The target is an archaeal phosphotyrosine protein phosphatase I domain-containing protein.

Target sequence: MKILFVCKGNMFRSQLAEYFFNKSAKKHRAESAGINARYAGIRLSRLYHIESGRAKDAEKFIAELDKEMLEKVPKQLTPEMIDASDKVVVLLESEKEMPDYLKNSPKLIFWKMIDGIKEDGSTRPYGELCRIREQIKEKVEKLVKSIS

Starting nanobody, numbered sequentially along its chain: QVQLVESGGGSVQAGGSLRLSCAASGQTDSILVMGWFRQAPGKEREGVAALITENGITYYADSVKGRFTVSLDNAKNTVYLQMNSLKPEDTALYYCAAREEIGYNEFVEEDYDYWGQGTQVTVSA

Folding the sequences together gives this model.
């Protein structure tokens, strides 16, 4: 089974979901994408200021989880990605953010999830990031069990 | 830490063209987004065009789509705004700006860390 995790920018929520899914699922694969991946193709290490040495403590969160995630890049969601997937799991703060082409998909699963990155581009406090991470991890673990 | 210098402003008749330049110097490696803003007399400053330097993705205000083009010359650390089919409504002081941080909207002026002094564009009927 192929799972597609989708959030707004593909910098936090869907990246974490992909990571946890692929770590625990042996016969299934996940990818991730963003509805509006403004920074598509730019490494997370650049976007979280790790490469520049300017990262704030909360911005180091991804590297502390797994350094291999630093080389991940946001990807723009395409119709081809949806077509190639068996399930599309959308992580947004509200269903109102969801474009119509996703709302009408029979593959859709919606997870209400707070973004770790605020509207002004800043990261949330480290404690909040940890809580969001655990929420995503728990939902992914339940999903993996349901399709095993 | 970053200095921005605009050039290319001037006067032109409606339907004409101008090309604005913005040369960046200093610690330019930190720049993630370069943008153009404008302020007409008696109006609030508004976003015009923006470019994400590393991936080349561009954004335009609805009022300039199809007429204005933003581009980057990496070798010269220079961003251009090609303005075609100019209208009297395009008359404004045009500012170059640069931003180090990510964001969800490229036209939020408060997110921009560095600003040029502005260059005047005047379009006569």

Every structure and every effect on binding here is a computer prediction, not a measurement.

## Design 1: I52Q

The model says I52Q greatly weakens the interface with the target. In the nanobody's CDR2, I52 packs against target R38 and Y39. With glutamine there is no reliable pose to inspect, but a longer, polar side chain may fit poorly against that arginine stem and aromatic ring.

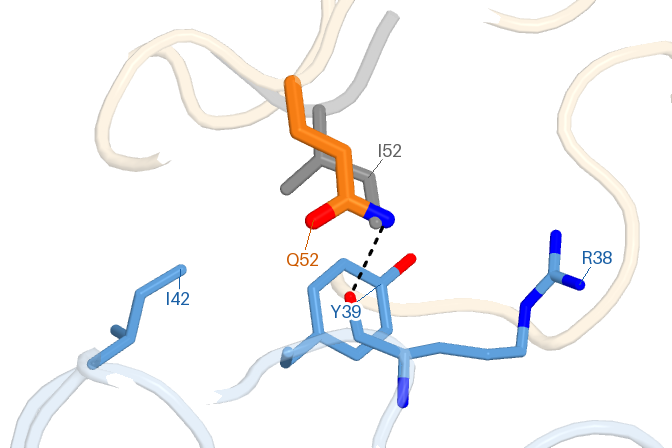
I52Q beside target R38, Y39 and I42, with the old side chain gray, the new one orange and target residues blue. Throughout, dashed lines are the polar contacts of just the one model drawn; the text goes by what most predictions agree on, which may be fewer bonds.

## Design 2: E54D+G103Y

E54D+G103Y makes predicted binding weaker. The shorter acid in CDR2 keeps its salt bridge to target R46. In CDR3, the tyrosine retains glycine's backbone hydrogen bond to target Y39 and also reaches target R54 and D120. These added contacts don't explain the loss, and we can't tell which substitution causes it.

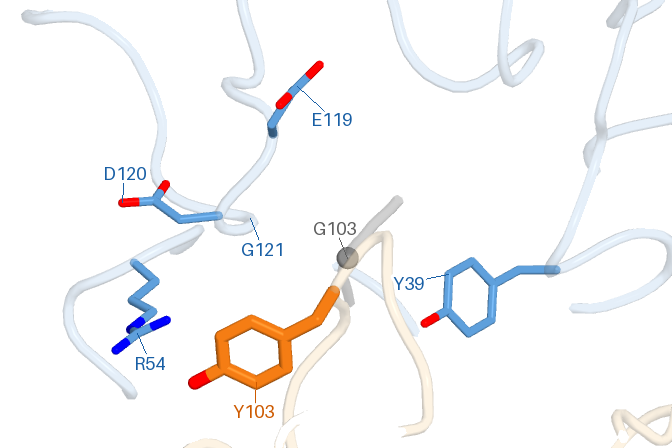
G103Y with target Y39, R54, E119, D120 and G121.

## Design 3: I52W+E100D

According to the prediction, I52W+E100D makes the binder much worse at holding the target. No dependable pose emerges. Tryptophan could crowd target R38 and Y39, while shortening E100 in CDR3 could strain its salt bridge to target R54.

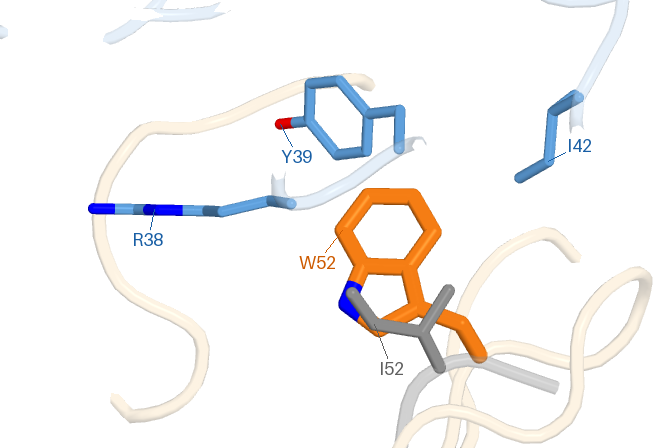
I52W near target R38, Y39 and I42.

## Design 4: I52V+Y104R

Carrying I52V+Y104R, the modelled complex appears more stable than the starting one. Valine still rests on target Y39 but lets go of R38. In CDR3, Y104 touched target E119 and made a backbone hydrogen bond to R38; the arginine lies against D120 instead. Either a smaller side chain at 52 or a positive charge near those acids might help. This design becomes our template, the one we build on and compare against.

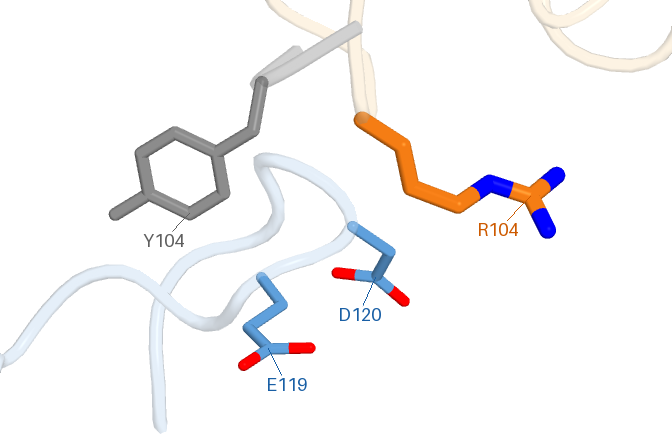
Y104R near target E119 and D120, with the old binder laid onto the new pose.

## Design 5: V52M+I102V

Against the target, V52M+I102V is expected to make a far worse binder, and its placement is uncertain. Methionine lengthens the side chain facing target Y39. Valine trims I102, which nestles against target M11, Y39 and G121. Crowding at one position or a gap at the other could be responsible.

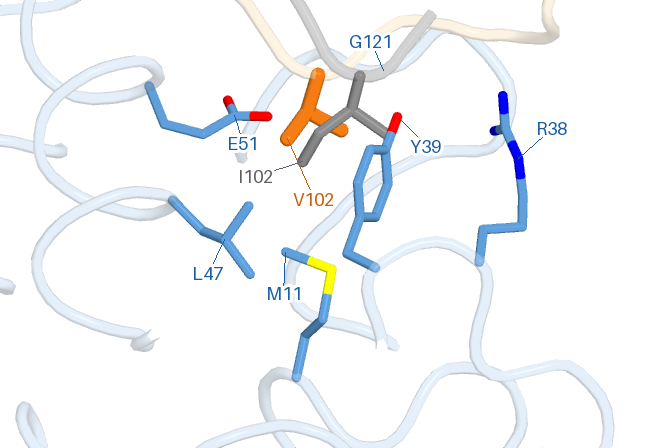
I102V among target M11, R38, Y39, L47, E51 and G121.

## Design 6: V52W

The model says V52W alone severely weakens the interface. Valine's contact with target Y39 gives way to no credible pose. Glutamine, methionine and tryptophan have all now appeared here in much poorer designs, suggesting room for only a compact side chain.

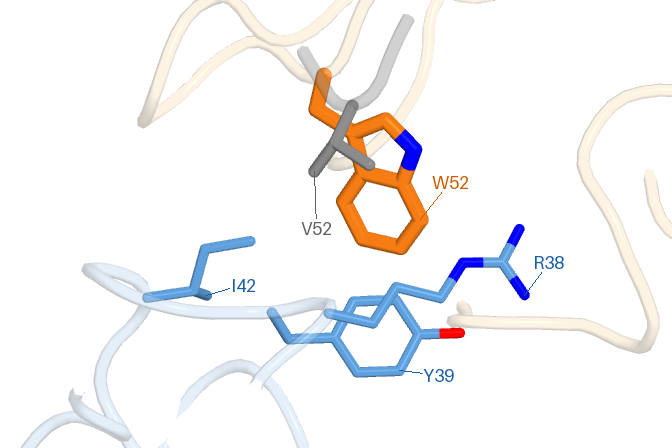
V52W beside target R38, Y39 and I42.

## Design 7: E54S+N55I

E54S+N55I makes computed binding much weaker, leaving the pose unresolved. In the template's CDR2, E54 pairs with target R46, and N55 hydrogen-bonds to the backbone of target R38 and A40. Serine lacks the charge and isoleucine's side chain cannot hydrogen-bond, so either loss might matter.

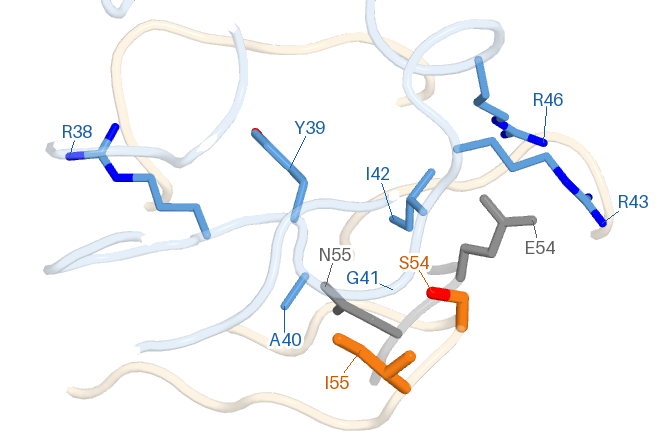
E54S+N55I with target R38 through R43, and R46.

## Design 8: D29I+Y59P

According to the prediction, D29I+Y59P leaves the binder far worse at holding the target. In CDR1, position 29 loses its backbone hydrogen bond to target R46 and only grazes it. In CDR2, position 59 loses its faint contact with target R38. Those changes seem small for such a drop; proline may also distort the nanobody's strand.

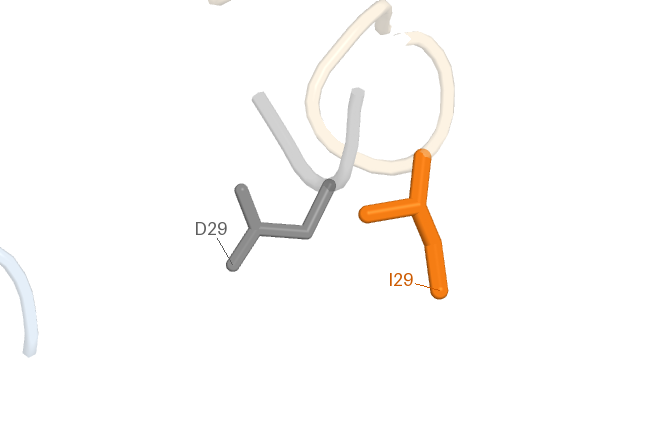
D29I, with no target residue close enough to draw.

## Design 9: D29F

Carrying D29F, the predicted complex appears about as stable as the template. The hydrogen bond to target R46 survives, which makes sense for a bond made by the binder's backbone. We keep the template.

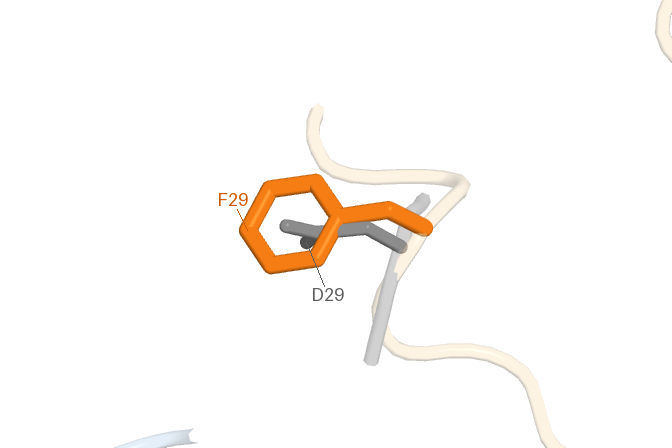
D29F, with no target residue in drawing range.

## Design 10: D29G

Against the target, D29G makes for an essentially unchanged binder in the model. The same backbone bond to target R46 persists. With both a ring and no side chain tolerated, proline becomes the likelier culprit in design 8, although isoleucine is untested alone.

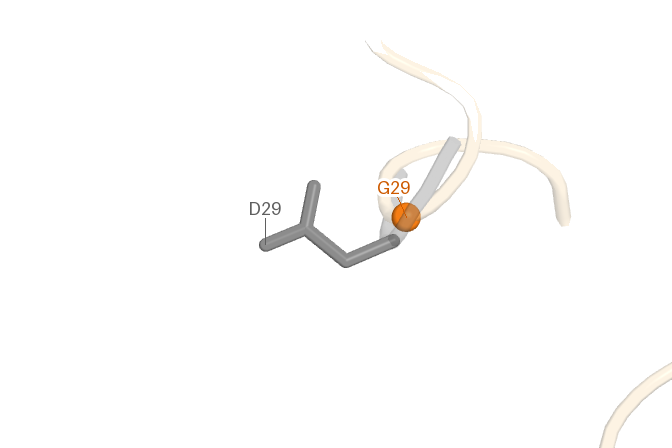
D29G, with no target residue near enough to show.

## Design 11: R104Y

The model says R104Y leaves the interface about as strong. The restored tyrosine returns from target D120 to E119. This design differs from the start only by I52V, so valine probably accounts for the gain in design 4. The template retains R104.

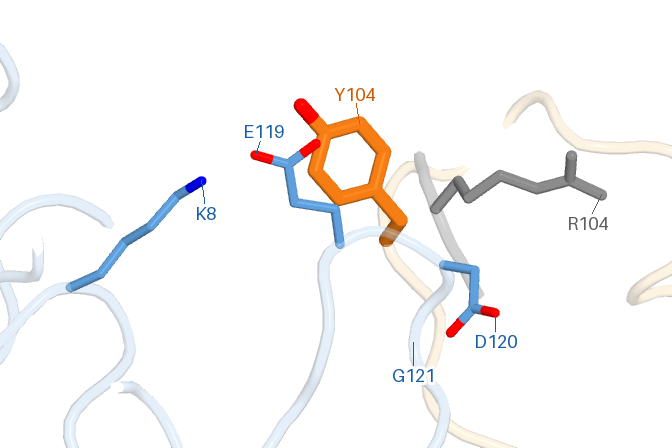
R104Y near target K8, E119, D120 and G121.

## Design 12: N105R

N105R makes predicted binding stronger. This CDR3 asparagine only brushed target R38, whereas arginine lies along target E119 and D120, an acidic stretch that plausibly suits its charge. The pose also shifts: binder I102 regains target L47, E100 loses its salt bridge to target R54, and R99 moves away from the like charge of target R38. The gain may thus be spread across the interface. This is our new template.

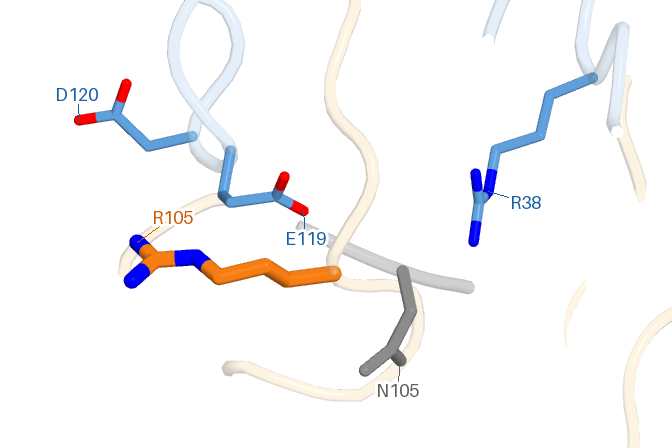
N105R with target R38, E119 and D120.

## Design 13: E101S

According to the prediction, E101S makes the binder better at holding the target. The CDR3 glutamate hydrogen-bonded to target S52 and packed against target R54; serine merely skims target Y39 and D120. Lost contacts don't explain a gain, though removing a negative charge near D120 might. We carry E101S forward.

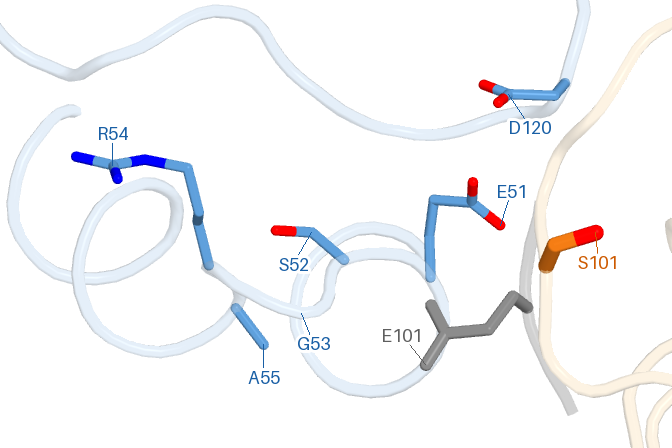
E101S near target E51 through A55, and D120.

## Design 14: I102L+R104L

Carrying I102L+R104L, the modelled complex appears less stable than the template. Leucine at 102 keeps target M11, Y39, L47 and I117 but loses G121. By now R104 forms salt bridges with target D115 and E119, which leucine cannot make. Altered shape or lost charge could each be the cause.

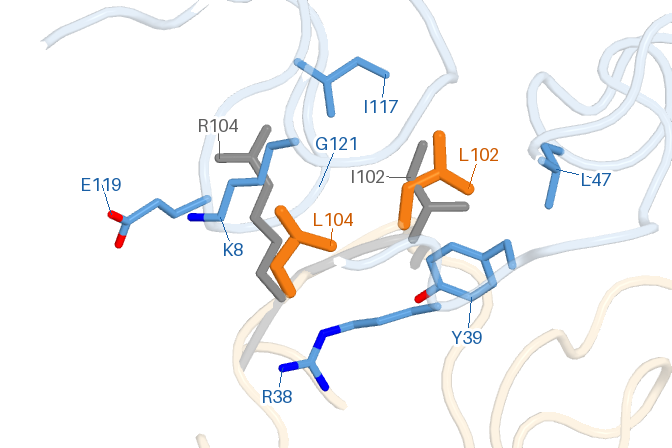
I102L+R104L among target K8, R38, Y39, L47, I117, E119 and G121.

## Design 15: R104D

Against the target, R104D is predicted to make an equally good binder. Arginine pairs with target D115 and E119 but sits near the positive K8 and R13. Aspartate pairs with K8 but sits near the negative E119. In this mixed patch, attraction and repulsion may offset each other for either charge. The template stays.

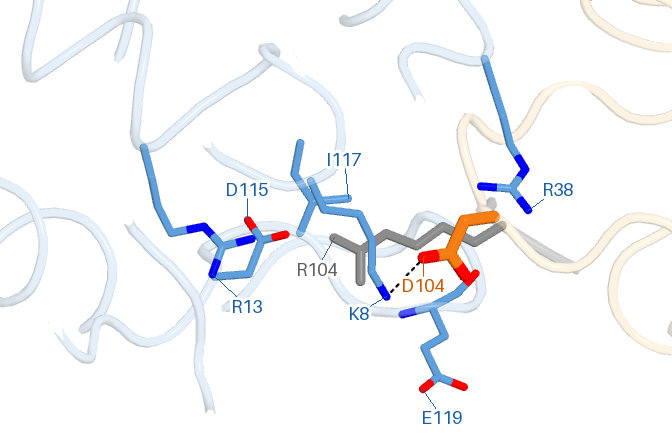
R104D with target K8, R13, R38, D115, I117 and E119.

## Design 16: R104L

The model says R104L leaves the interface roughly intact. Leucine trades the salt bridges for packing on target K8, R38 and Y39. Like arginine and aspartate, it keeps a backbone-to-backbone hydrogen bond with target E119, which may matter more than the side chain. That points to I102L as the problem in design 14, at least in that pairing. Again the template stays.

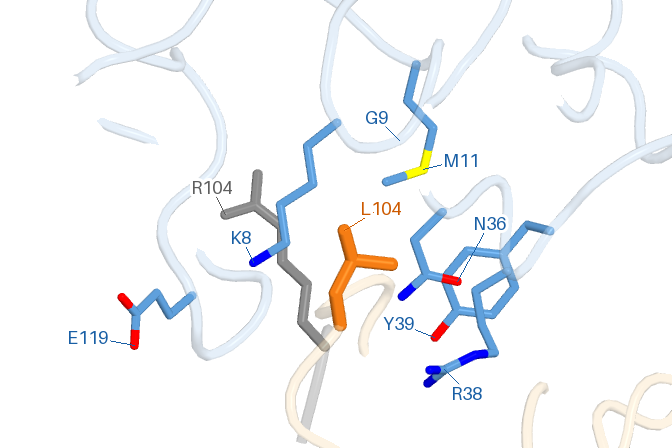
R104L with target K8, G9, M11, N36, R38, Y39 and E119.

## Design 17: E54G

E54G makes computed binding stronger. Glycine gives up the salt bridge to target R46 and the packing on I42. R46 now hydrogen-bonds to binder T53 and releases D29, so removing the side chain may let the loop settle differently. With the salt bridge dispensable here, N55I becomes the stronger suspect in design 7, though it is never isolated. We keep E54G.

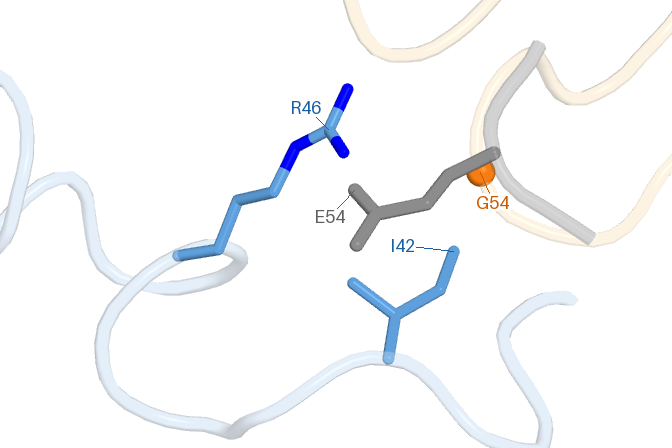
E54G beside target I42 and R46.

## What this target wants

The best design overall carries I52V+E54G+E101S+Y104R+N105R. It is predicted to bind far better than the start, with a confidently modelled interface.

Final sequence: QVQLVESGGGSVQAGGSLRLSCAASGQTDSILVMGWFRQAPGKEREGVAALVTGNGITYYADSVKGRFTVSLDNAKNTVYLQMNSLKPEDTALYYCAARESIGRREFVEEDYDYWGQGTQVTVSA

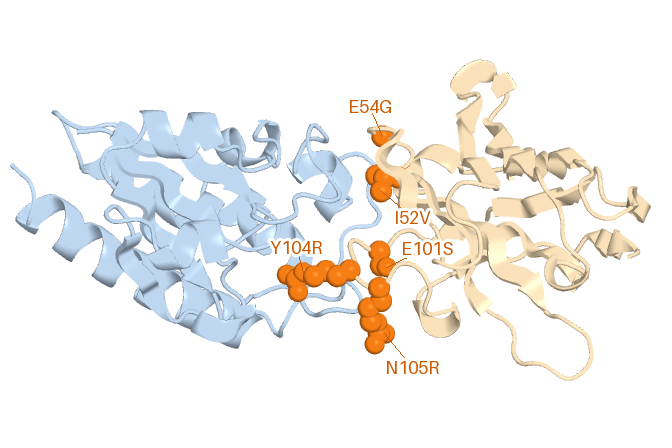
The final complex, with the target pale blue, the binder pale orange and side chains that differ from the start as orange spheres.

The predictions favor a close fit around target Y39. On the binder, that means compact valine at 52 and isoleucine at 102, which also reaches target M11, L47 and I117. They favor keeping N55 for its hydrogen bonds to the target's backbone, small residues at 54 and 101, and arginine at 105 against target E119 and D120. The final model also has binder R99 hydrogen-bonded to target Y39, and salt bridges from E100 to target R54 and from E106 to target R38.

Binder positions 29 and 104 accept varied side chains. The predictions disfavor long or bulky residues at 52 and, on evidence from paired substitutions only, replacing I102 or N55, tyrosine at 103 and proline at 59. An extra contact or salt bridge is not, by itself, a sign of better predicted binding.